The target was a STAS/SEC14 domain-containing protein from Aequorivita.

Target sequence: MISSFTLADNIIGFIVDGPYDEGSVEKIQIEVNNKLEVYDKVSLYIEDTINADISLKAVIKSLPFKIKTGNRFDRVAVVTDRKWLQIVSTLEKLFFNAELRIFPTQQRLDAIQWISH

Starting nanobody, numbered sequentially along its chain: QWQLVESGGGLVQAGGSLRLSCTASGFISDALFAGWYRQTAGNEREWVAFILDDDETNYADSVKGRFTISRDNAKNTVYLQMNSLKPEDTAVYYCAALTEDGEPSVHWGQGTPVTVSS

Modelled complex:
């Protein structure tokens, strides 16, 4: 299950607490695109929980969207304790001009403070 | 252990062509992602092109229409065909692959230098 929330007008948050598949990716893309109809740039907060079941294929399939939309992101915070996802996110940082930071879940409040600055 | 070896770099005149090869020690058909990056001195590594396991390709705007990425699973090789080369294409080119054999991992080659002279 993926939940979305608004931290500020141009800041979209997602919490992954269950299956993360191609449907989850589509939901994120729709919500990001909806915000981009109103704002020139958006910031993105994505957090997974221990209950998340993250499909690597779904993560990789999101790359074309991230590339296409890359100049429309301001800051991206990835909150995860999964080592492989930290590695994949570092690779993804090379695809777009947004500031991307990766935080362990123990530093969730630091991530929220950073994304809001 | 997965290894990636690049070849095909060198010196070429502007307007010329080169084909880079990246040969994997594992099965390249098992890579969810394979791609090329490049780096000039004093700069961060930048993305050039990638190919996904379903053969979807993507290119950086600076190389679109000039570069073509392809994969030959029988030869365990990913190619980057570089045409209409410009001096600004001068860089060390790196191959990368993302595999999921147990835990996901990113593999990098050692790099192959490309110099484009005017």
């Amino acid at each position: 299950m993926i939940s979305s929330f608004t931290l500020a007008d141009n800041i979209i948050g997602f919490i992954v607490d269950g299956p993360y598949d191609e449907g989850s990716v589509e939901k994120i893309q729709i919500e990001v695109n909806n915000k981009l109809e109103v704002y020139d740039k958006v910031s993105l907060y994505i957090e997974d929980t221990i209950n998340a079941d993250i499909s690597l294929k779904a993560v990789i399939k999101s790359l074309p969207f991230k590339i296409k939309t890359g100049n429309r992101f301001d800051r991206v915070a990835v909150v995860t304790d999964r080592k492989w996802l930290q590695i994949v996110s570092t690779l993804e940082k090379l695809f777009f001009n947004a500031e991307l930071r990766i935080f362990p879940t123990q530093q969730r409040l630091d991530a929220i403070q950073w994304i809001s600055h | 252990q997965w290894q990636l070896v690049e070849s095909g770099g060198g010196l070429v005149q502007a307007g010329g062509s080169l084909r880079l090869s990246c040969t994997a020690s594992g099965f390249i058909s098992d890579a969810l992602f394979a791609g090329w990056y490049r780096q000039t001195a004093g700069n961060e590594r930048e993305w050039v092109a990638f190919i996904l396991d379903d053969d979807e390709t993507n290119y950086a705007d600076s190389v679109k229409g000039r570069f073509t990425i392809s994969r030959d699973n029988a030869k365990n090789t990913v190619y980057l065909q570089m045409n209409s080369l410009k001096p600004e294409d001068t860089a060390v080119y790196y191959c990368a692959a993302l595999t999921e054999d147990g835990e996901p991992s990113v593999h990098w080659g050692q790099g192959t230098p490309v110099t484009v002279s005017s």

Every structure and outcome you will meet here was predicted by computation, and none was measured.

## Variant 1: E103D

We began in the binder's CDR3 with E103D, shortening a glutamate that had no lasting contact with the target. Predicted recognition was about equal to that of the running best, our starting design, so E103 stayed. The aspartate found no steady partner either, which probably explains the indifference.

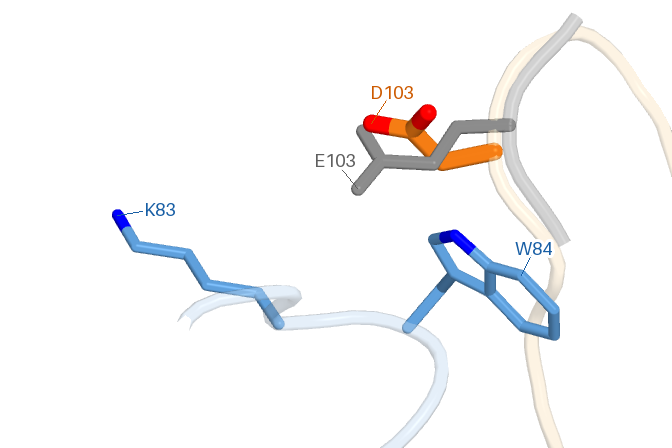
E103D near target K83 and W84, with the old side chain gray, the new one orange and target residues blue. Each close-up shows one of several predicted models, with close polar atoms joined by dashes; the text counts only contacts that most of the models share.

## Variant 2: L52F and P104N

L52F replaced a CDR2 leucine resting on target I60, and P104N a CDR3 proline lying against target L56 and W84. The pair brought a loss in predicted affinity and was dropped. The binder could not be placed with confidence, so we had no new contacts to tell us which change mattered.

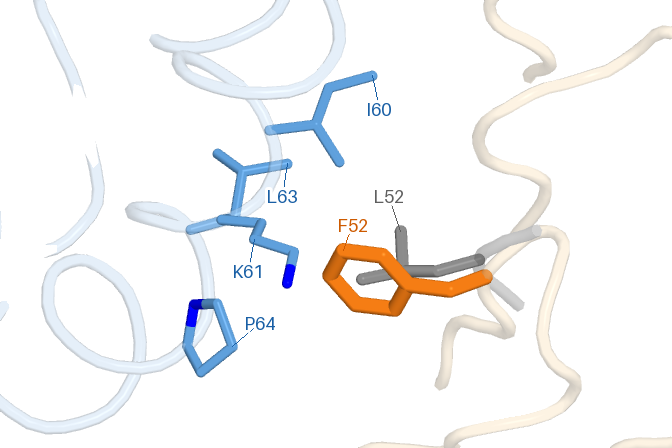
L52F beside target I60, K61, L63 and P64.

## Variant 3: L52Y and N58F

Next, L52Y put tyrosine where the leucine met target I60, and N58F replaced a CDR2 asparagine touching target P64. Once both were introduced, the modelled interaction strengthened, and this variant became the running best.

Y52 packed against target I60 and K61 and formed a hydrogen bond to the I60 backbone, while F58 lay on P64. Elsewhere, binder F33 reached target I60, binder Y37 reached target F95, and binder E56 made a salt bridge with target K61. Tyrosine offers a broad ring with a polar tip, and aromatic faces sit well on proline, so either change could have helped.

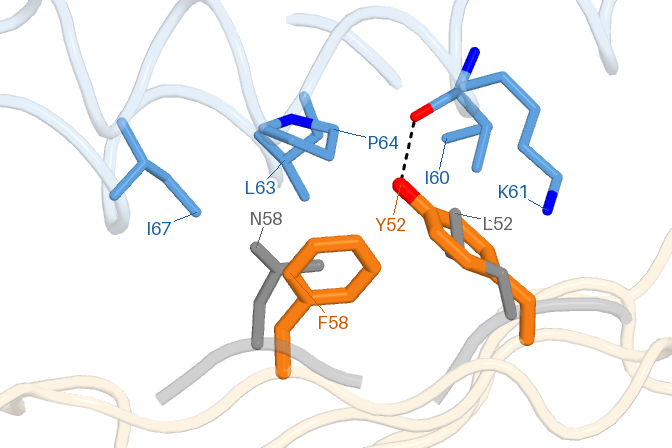
L52Y and N58F with target I60, K61, L63, P64 and I67.

## Variant 4: Y52F and F58Y

Now picture moving a hydroxyl between those two rings. Y52F took it from the residue bonded to the target's I60 backbone, and F58Y gave it to the ring on target P64. Predicted binding was far worse than that of the running best, which we kept. No reliable pose emerged. The missing hydrogen bond was a plausible cause, although the two changes were not separated.

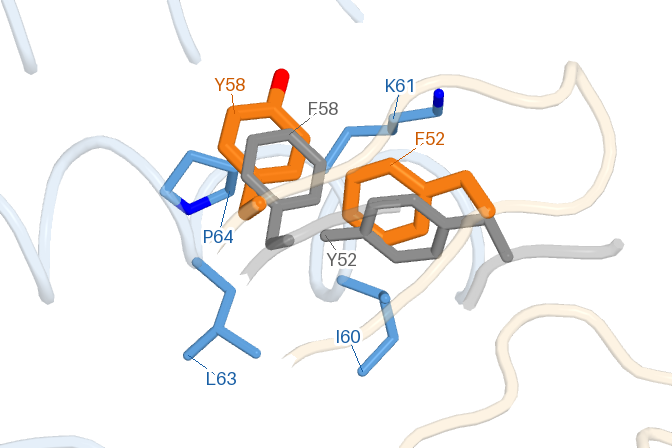
Y52F and F58Y facing target I60, K61, L63 and P64.

## Variant 5: E100I and P104M

Back in CDR3, E100I replaced a glutamate touching target L56, and P104M the proline on target L56 and W84. Placed in the running best, they seemed strongly unfavorable to predicted binding and were discarded.

I100 still touched L56, and M104 added target I87 and V88 to the proline's partners. Binder F50 gained target P64, and binder D54 a salt bridge with target K57, but binder F33 and F50 both lost target F95. That lost packing, or the loss of proline's rigidity, may have outweighed the additions. Notice that new contacts alone did not make a better design.

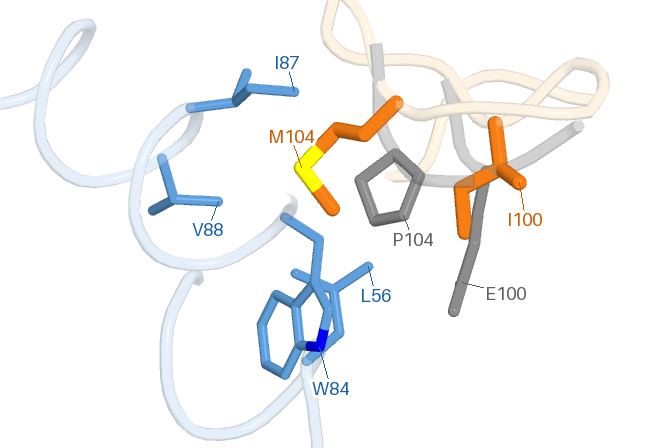
P104M and E100I among target L56, W84, I87 and V88.

## Variant 6: Y52V and E100V

Y52V removed the tyrosine on target I60 and K61, and E100V the glutamate on target L56. In this variant, predicted recognition was far poorer than in the running best, and neither change stayed. The binder's placement became uncertain. Valine has neither tyrosine's reach nor its hydroxyl, though losing the charge at binder position 100 may also have mattered.

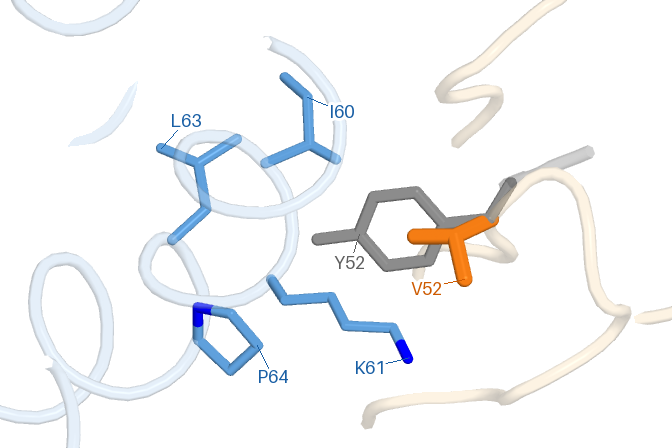
Y52V alongside target I60, K61, L63 and P64.

## Variant 7: F33M

In CDR1, F33M replaced a ring that contacted target I60, L63 and F95. The result was a gain in predicted affinity, and M33 was carried forward. Methionine touched the same residues, so the contacts alone did not explain the gain. Perhaps its flexible chain fitted this hydrophobic patch more comfortably than a rigid ring.

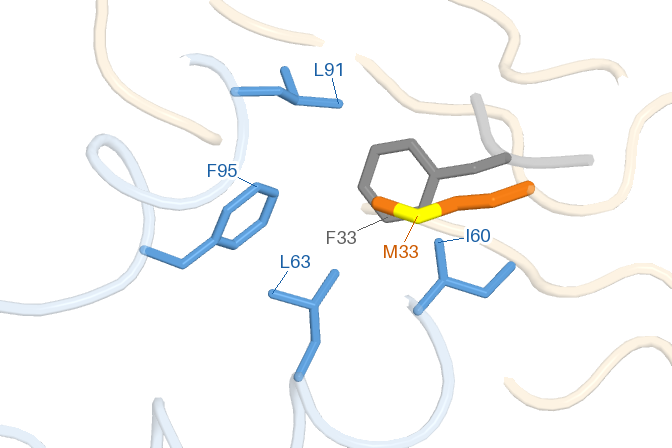
F33M with target I60, L63, L91 and F95.

## Variant 8: F58S

F58S exchanged the CDR2 ring on target P64 for a small, polar serine. With that introduced, the modelled interaction weakened sharply, so F58 remained. No dependable arrangement of the complex was found. Because this change came alone, we can assign the loss to it; serine probably offered too little surface to cover the proline.

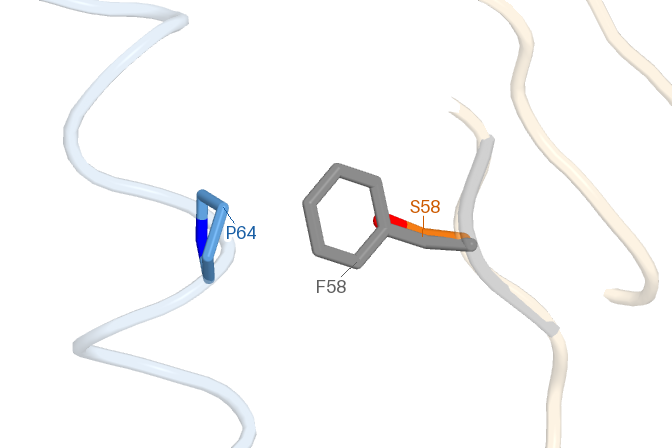
F58S near target P64, with the variant laid onto the earlier design's pose.

## Variant 9: E103D

E103D returned, now in a binder whose CDR3 glutamate just grazed target W84. Predicted binding was roughly on par with that of the running best, which stood. Aspartate made no persistent contact, again suggesting that the length of this acidic side chain mattered little.

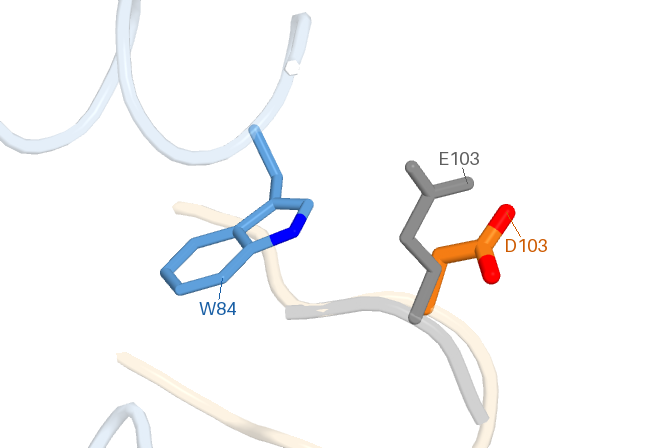
E103D beside target W84.

## Variant 10: F58Y and E100D

F58Y added a hydroxyl to the CDR2 ring on target P64, while E100D shortened the CDR3 acid on target L56. Together they appeared favorable to predicted binding, and both entered the running best.

Each new residue kept its predecessor's partner. Binder L98 traded target I60 for L91, and binder E56 lost its salt bridge with target K61. None of this readily explained the gain, and neither change can take sole credit. It did show that Y58 could be accommodated, making Y52F the likelier problem in variant 4.

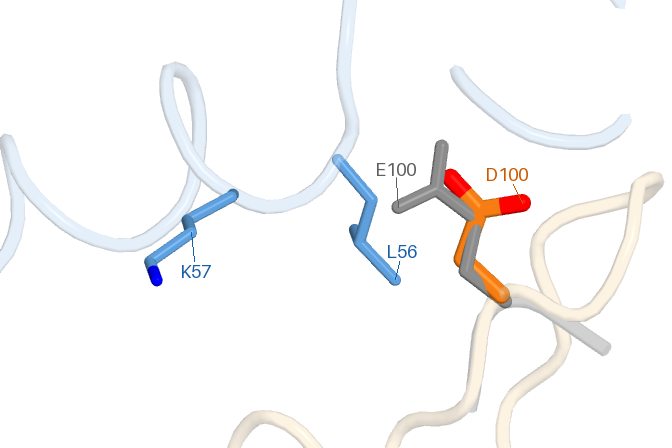
E100D next to target L56 and K57.

## Variant 11: L98V and P104F

Within CDR3, L98V shortened the leucine on target L56 and L91, and P104F replaced the proline on target L56 and W84. This variant's predicted recognition fell far below that of the running best, and it was set aside. Without a trustworthy pose, we can only suggest that valine fell short of its partners, or that phenylalanine disturbed a loop shaped by proline.

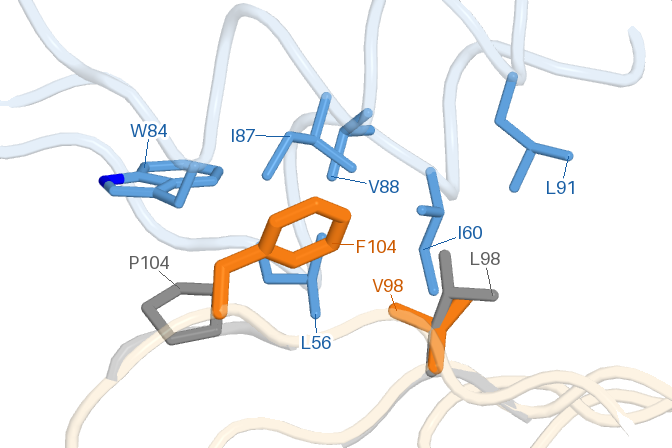
P104F and L98V laid onto the earlier design's pose, with target L56, I60, W84, I87, V88 and L91.

## Variant 12: L32I and Y52F

L32I moved the branch point of a CDR1 leucine touching target L56 and K57. Y52F removed the hydroxyl from the tyrosine that now lay against target I60, K61 and P64. A large loss in predicted affinity followed, and we retained neither. The complex could not be modelled confidently. Suspicion again fell on the lost backbone hydrogen bond, though L32I could have contributed.

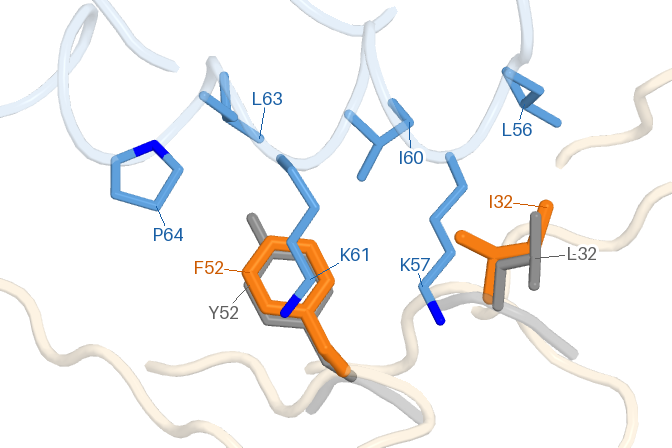
Y52F and L32I with target L56, K57, I60, K61, L63 and P64.

## Variant 13: M33V and E103F

M33V shortened the CDR1 methionine on target I60 and L63, and E103F replaced a CDR3 glutamate with no regular partner. Once they were in place, the modelled interaction weakened greatly, and both were dropped. The new contacts were too uncertain to read. Valine may have been too short for the patch, but a bulky ring at binder position 103 need not have been harmless.

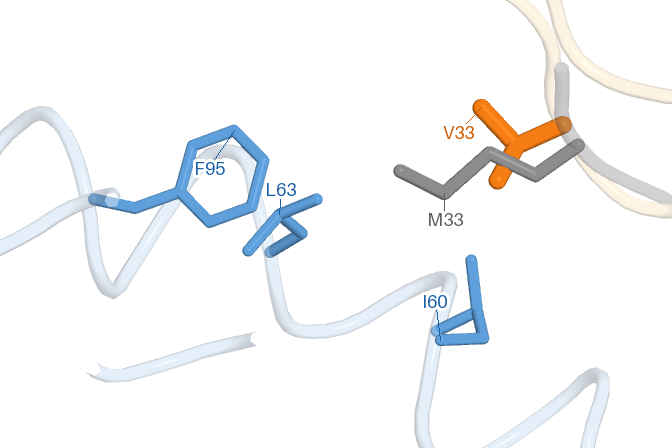
M33V facing target I60, L63 and F95.

## Variant 14: Y52H

Y52H, on its own, replaced the CDR2 tyrosine that touched target I60, K61 and P64 and bonded to the I60 backbone. Predicted binding was far worse than that of the running best, so Y52 stayed. The binder had no convincing placement. Histidine is also aromatic and can donate a hydrogen bond, but it is shorter, so the exact reach of tyrosine probably mattered.

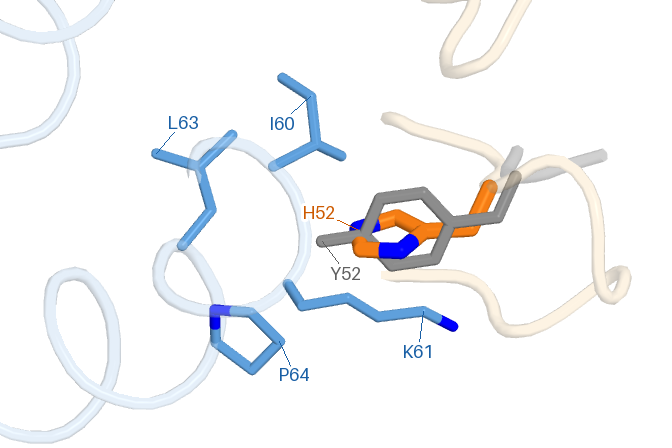
Y52H beside target I60, K61, L63 and P64.

## Variant 15: Y52K and L98I

Y52K put lysine in place of that same tyrosine on target I60, K61 and P64, and L98I reshaped the CDR3 leucine on target L56 and L91. The combination seemed highly unfavorable to predicted binding and went no further. No clear pose resulted. Lysine removed the ring and may have been repelled by target K61, while isoleucine's share remained unknown.

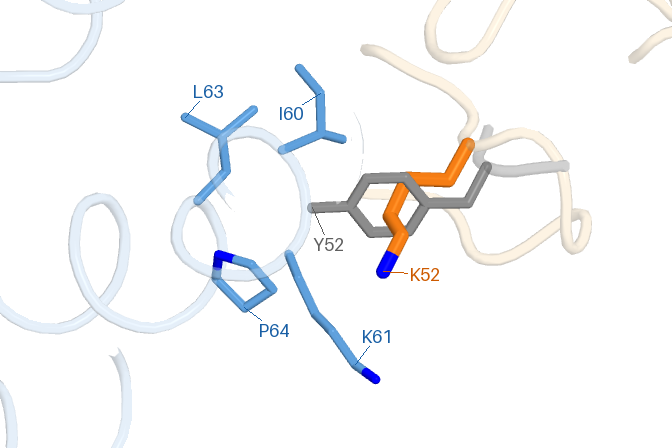
Y52K with target I60, K61, L63 and P64.

## Variant 16: L98H

L98H brought a polar ring to the CDR3 position where leucine contacted target L56 and L91. In this variant, predicted recognition improved over the running best, and H98 was carried forward. Histidine kept target L56 and touched I60 in place of L91. Its flat ring may have fitted better there, although leucine had reached both residues in the starting design, so the partners alone were no explanation.

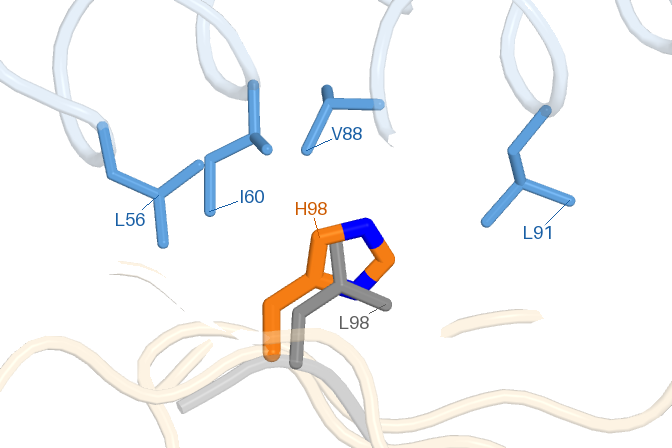
L98H among target L56, I60, V88 and L91.

## Variant 17: D100F and V106L

Staying in CDR3, D100F replaced the aspartate on target L56, and V106L enlarged a valine that only brushed target I87, V88 and L91. The outcome was a steep loss in predicted affinity, leaving the running best unchanged. The pose was unreliable. Extra bulk may have crowded the interface, or the loop may have preferred an acid at position 100.

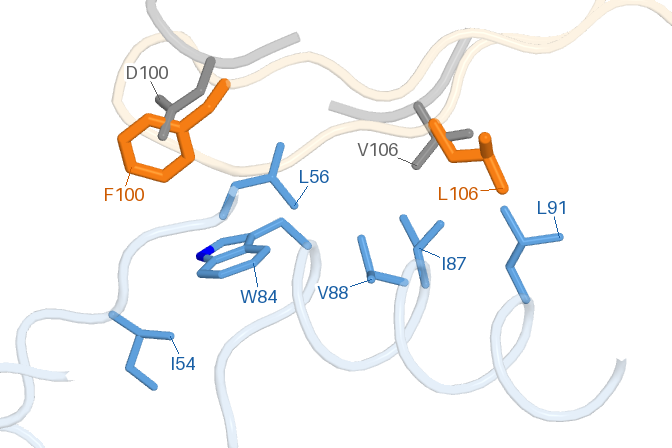
V106L and D100F laid onto the earlier design's pose, with target I54, L56, W84, I87, V88 and L91.

## Variant 18: L32Y and Y52R

L32Y enlarged the CDR1 residue on target L56 and K57, and Y52R replaced the tyrosine on target I60, K61 and P64. With both introduced, the modelled interaction weakened severely, and neither was kept. We again had no secure pose. Arginine's charge near target K61 and crowding from Y32 were both possible causes.

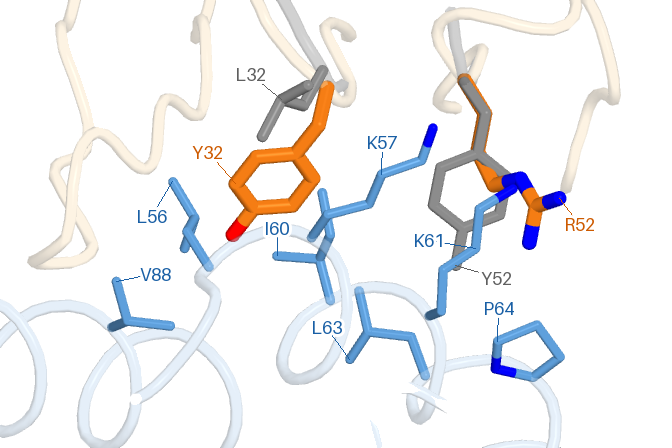
Y52R and L32Y laid onto the earlier design's pose, with target L56, K57, I60, K61, L63, P64 and V88.

## Variant 19: M33L and Y58F

M33L replaced the CDR1 methionine on target I60 and L63, and Y58F removed the hydroxyl from the CDR2 ring on target P64. Predicted binding was worse than that of the running best, so both were dropped. F58 still lay on P64, whereas L33 kept I60 but lost L63. Leucine's shorter reach was a reasonable explanation, though the missing hydroxyl could also have counted.

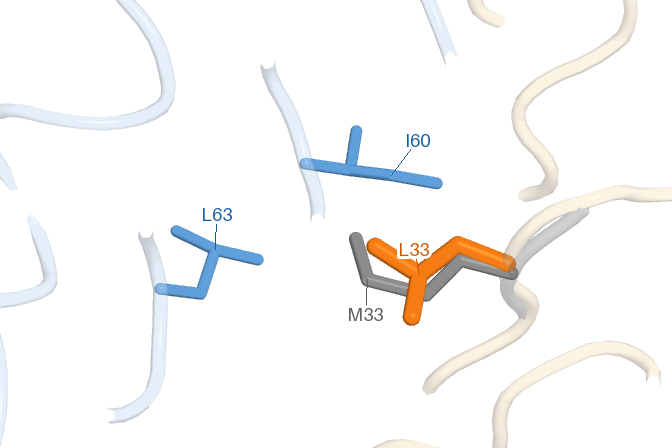
M33L next to target I60 and L63.

## The overall best design

The best design was variant 16, carrying F33M, L52Y, N58Y, L98H and E100D relative to the start. Its predicted binding was far better than the starting nanobody's, and its interface was modelled with confidence.

Final nanobody sequence: QWQLVESGGGLVQAGGSLRLSCTASGFISDALMAGWYRQTAGNEREWVAFIYDDDETYYADSVKGRFTISRDNAKNTVYLQMNSLKPEDTAVYYCAAHTDDGEPSVHWGQGTPVTVSS

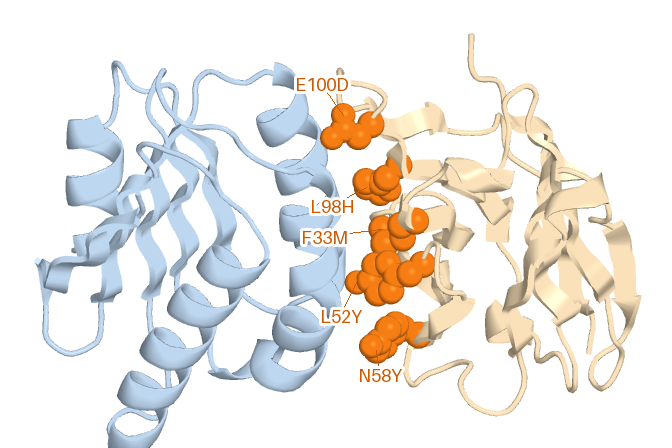
The whole final complex, with the target pale blue, the binder pale orange and side chains that differ from the start as orange spheres.

So what did this target want? The predictions favored a binder that covered a largely hydrophobic, helical surface and met its lysines with acids. In CDR2, that meant tyrosine at 52, packing against target I60, K61 and P64 and bonding to the I60 backbone, and an aromatic ring at 58 over P64. Binder D53 and D54 paired with target K57 and K61, respectively.

In the other loops, the predictions favored flexible methionine at 33 against target I60 and L63, and histidine at 98 against target L56 and I60. Binder L32, D100 and P104 also gathered around target L56, with the proline reaching W84, though these positions were only changed in pairs. The binder's aromatic Y37, W47, F50 and W108 together covered target L63, I67, L91, L94 and F95. Like D53 and D54, they were never varied, so their importance was inferred from contacts alone.

As for what to avoid, the clearest predicted penalties came from histidine at binder position 52 and serine at 58. Every other variant that replaced Y52 also fared worse, as did those that replaced L32 or P104, put valine or leucine at 33, put valine or isoleucine at 98, or made 100 hydrophobic. Those changes came in pairs, so take them as cautions: the predictions favored particular shapes and reaches here, and simply adding hydrophobic bulk was no dependable route to a better design.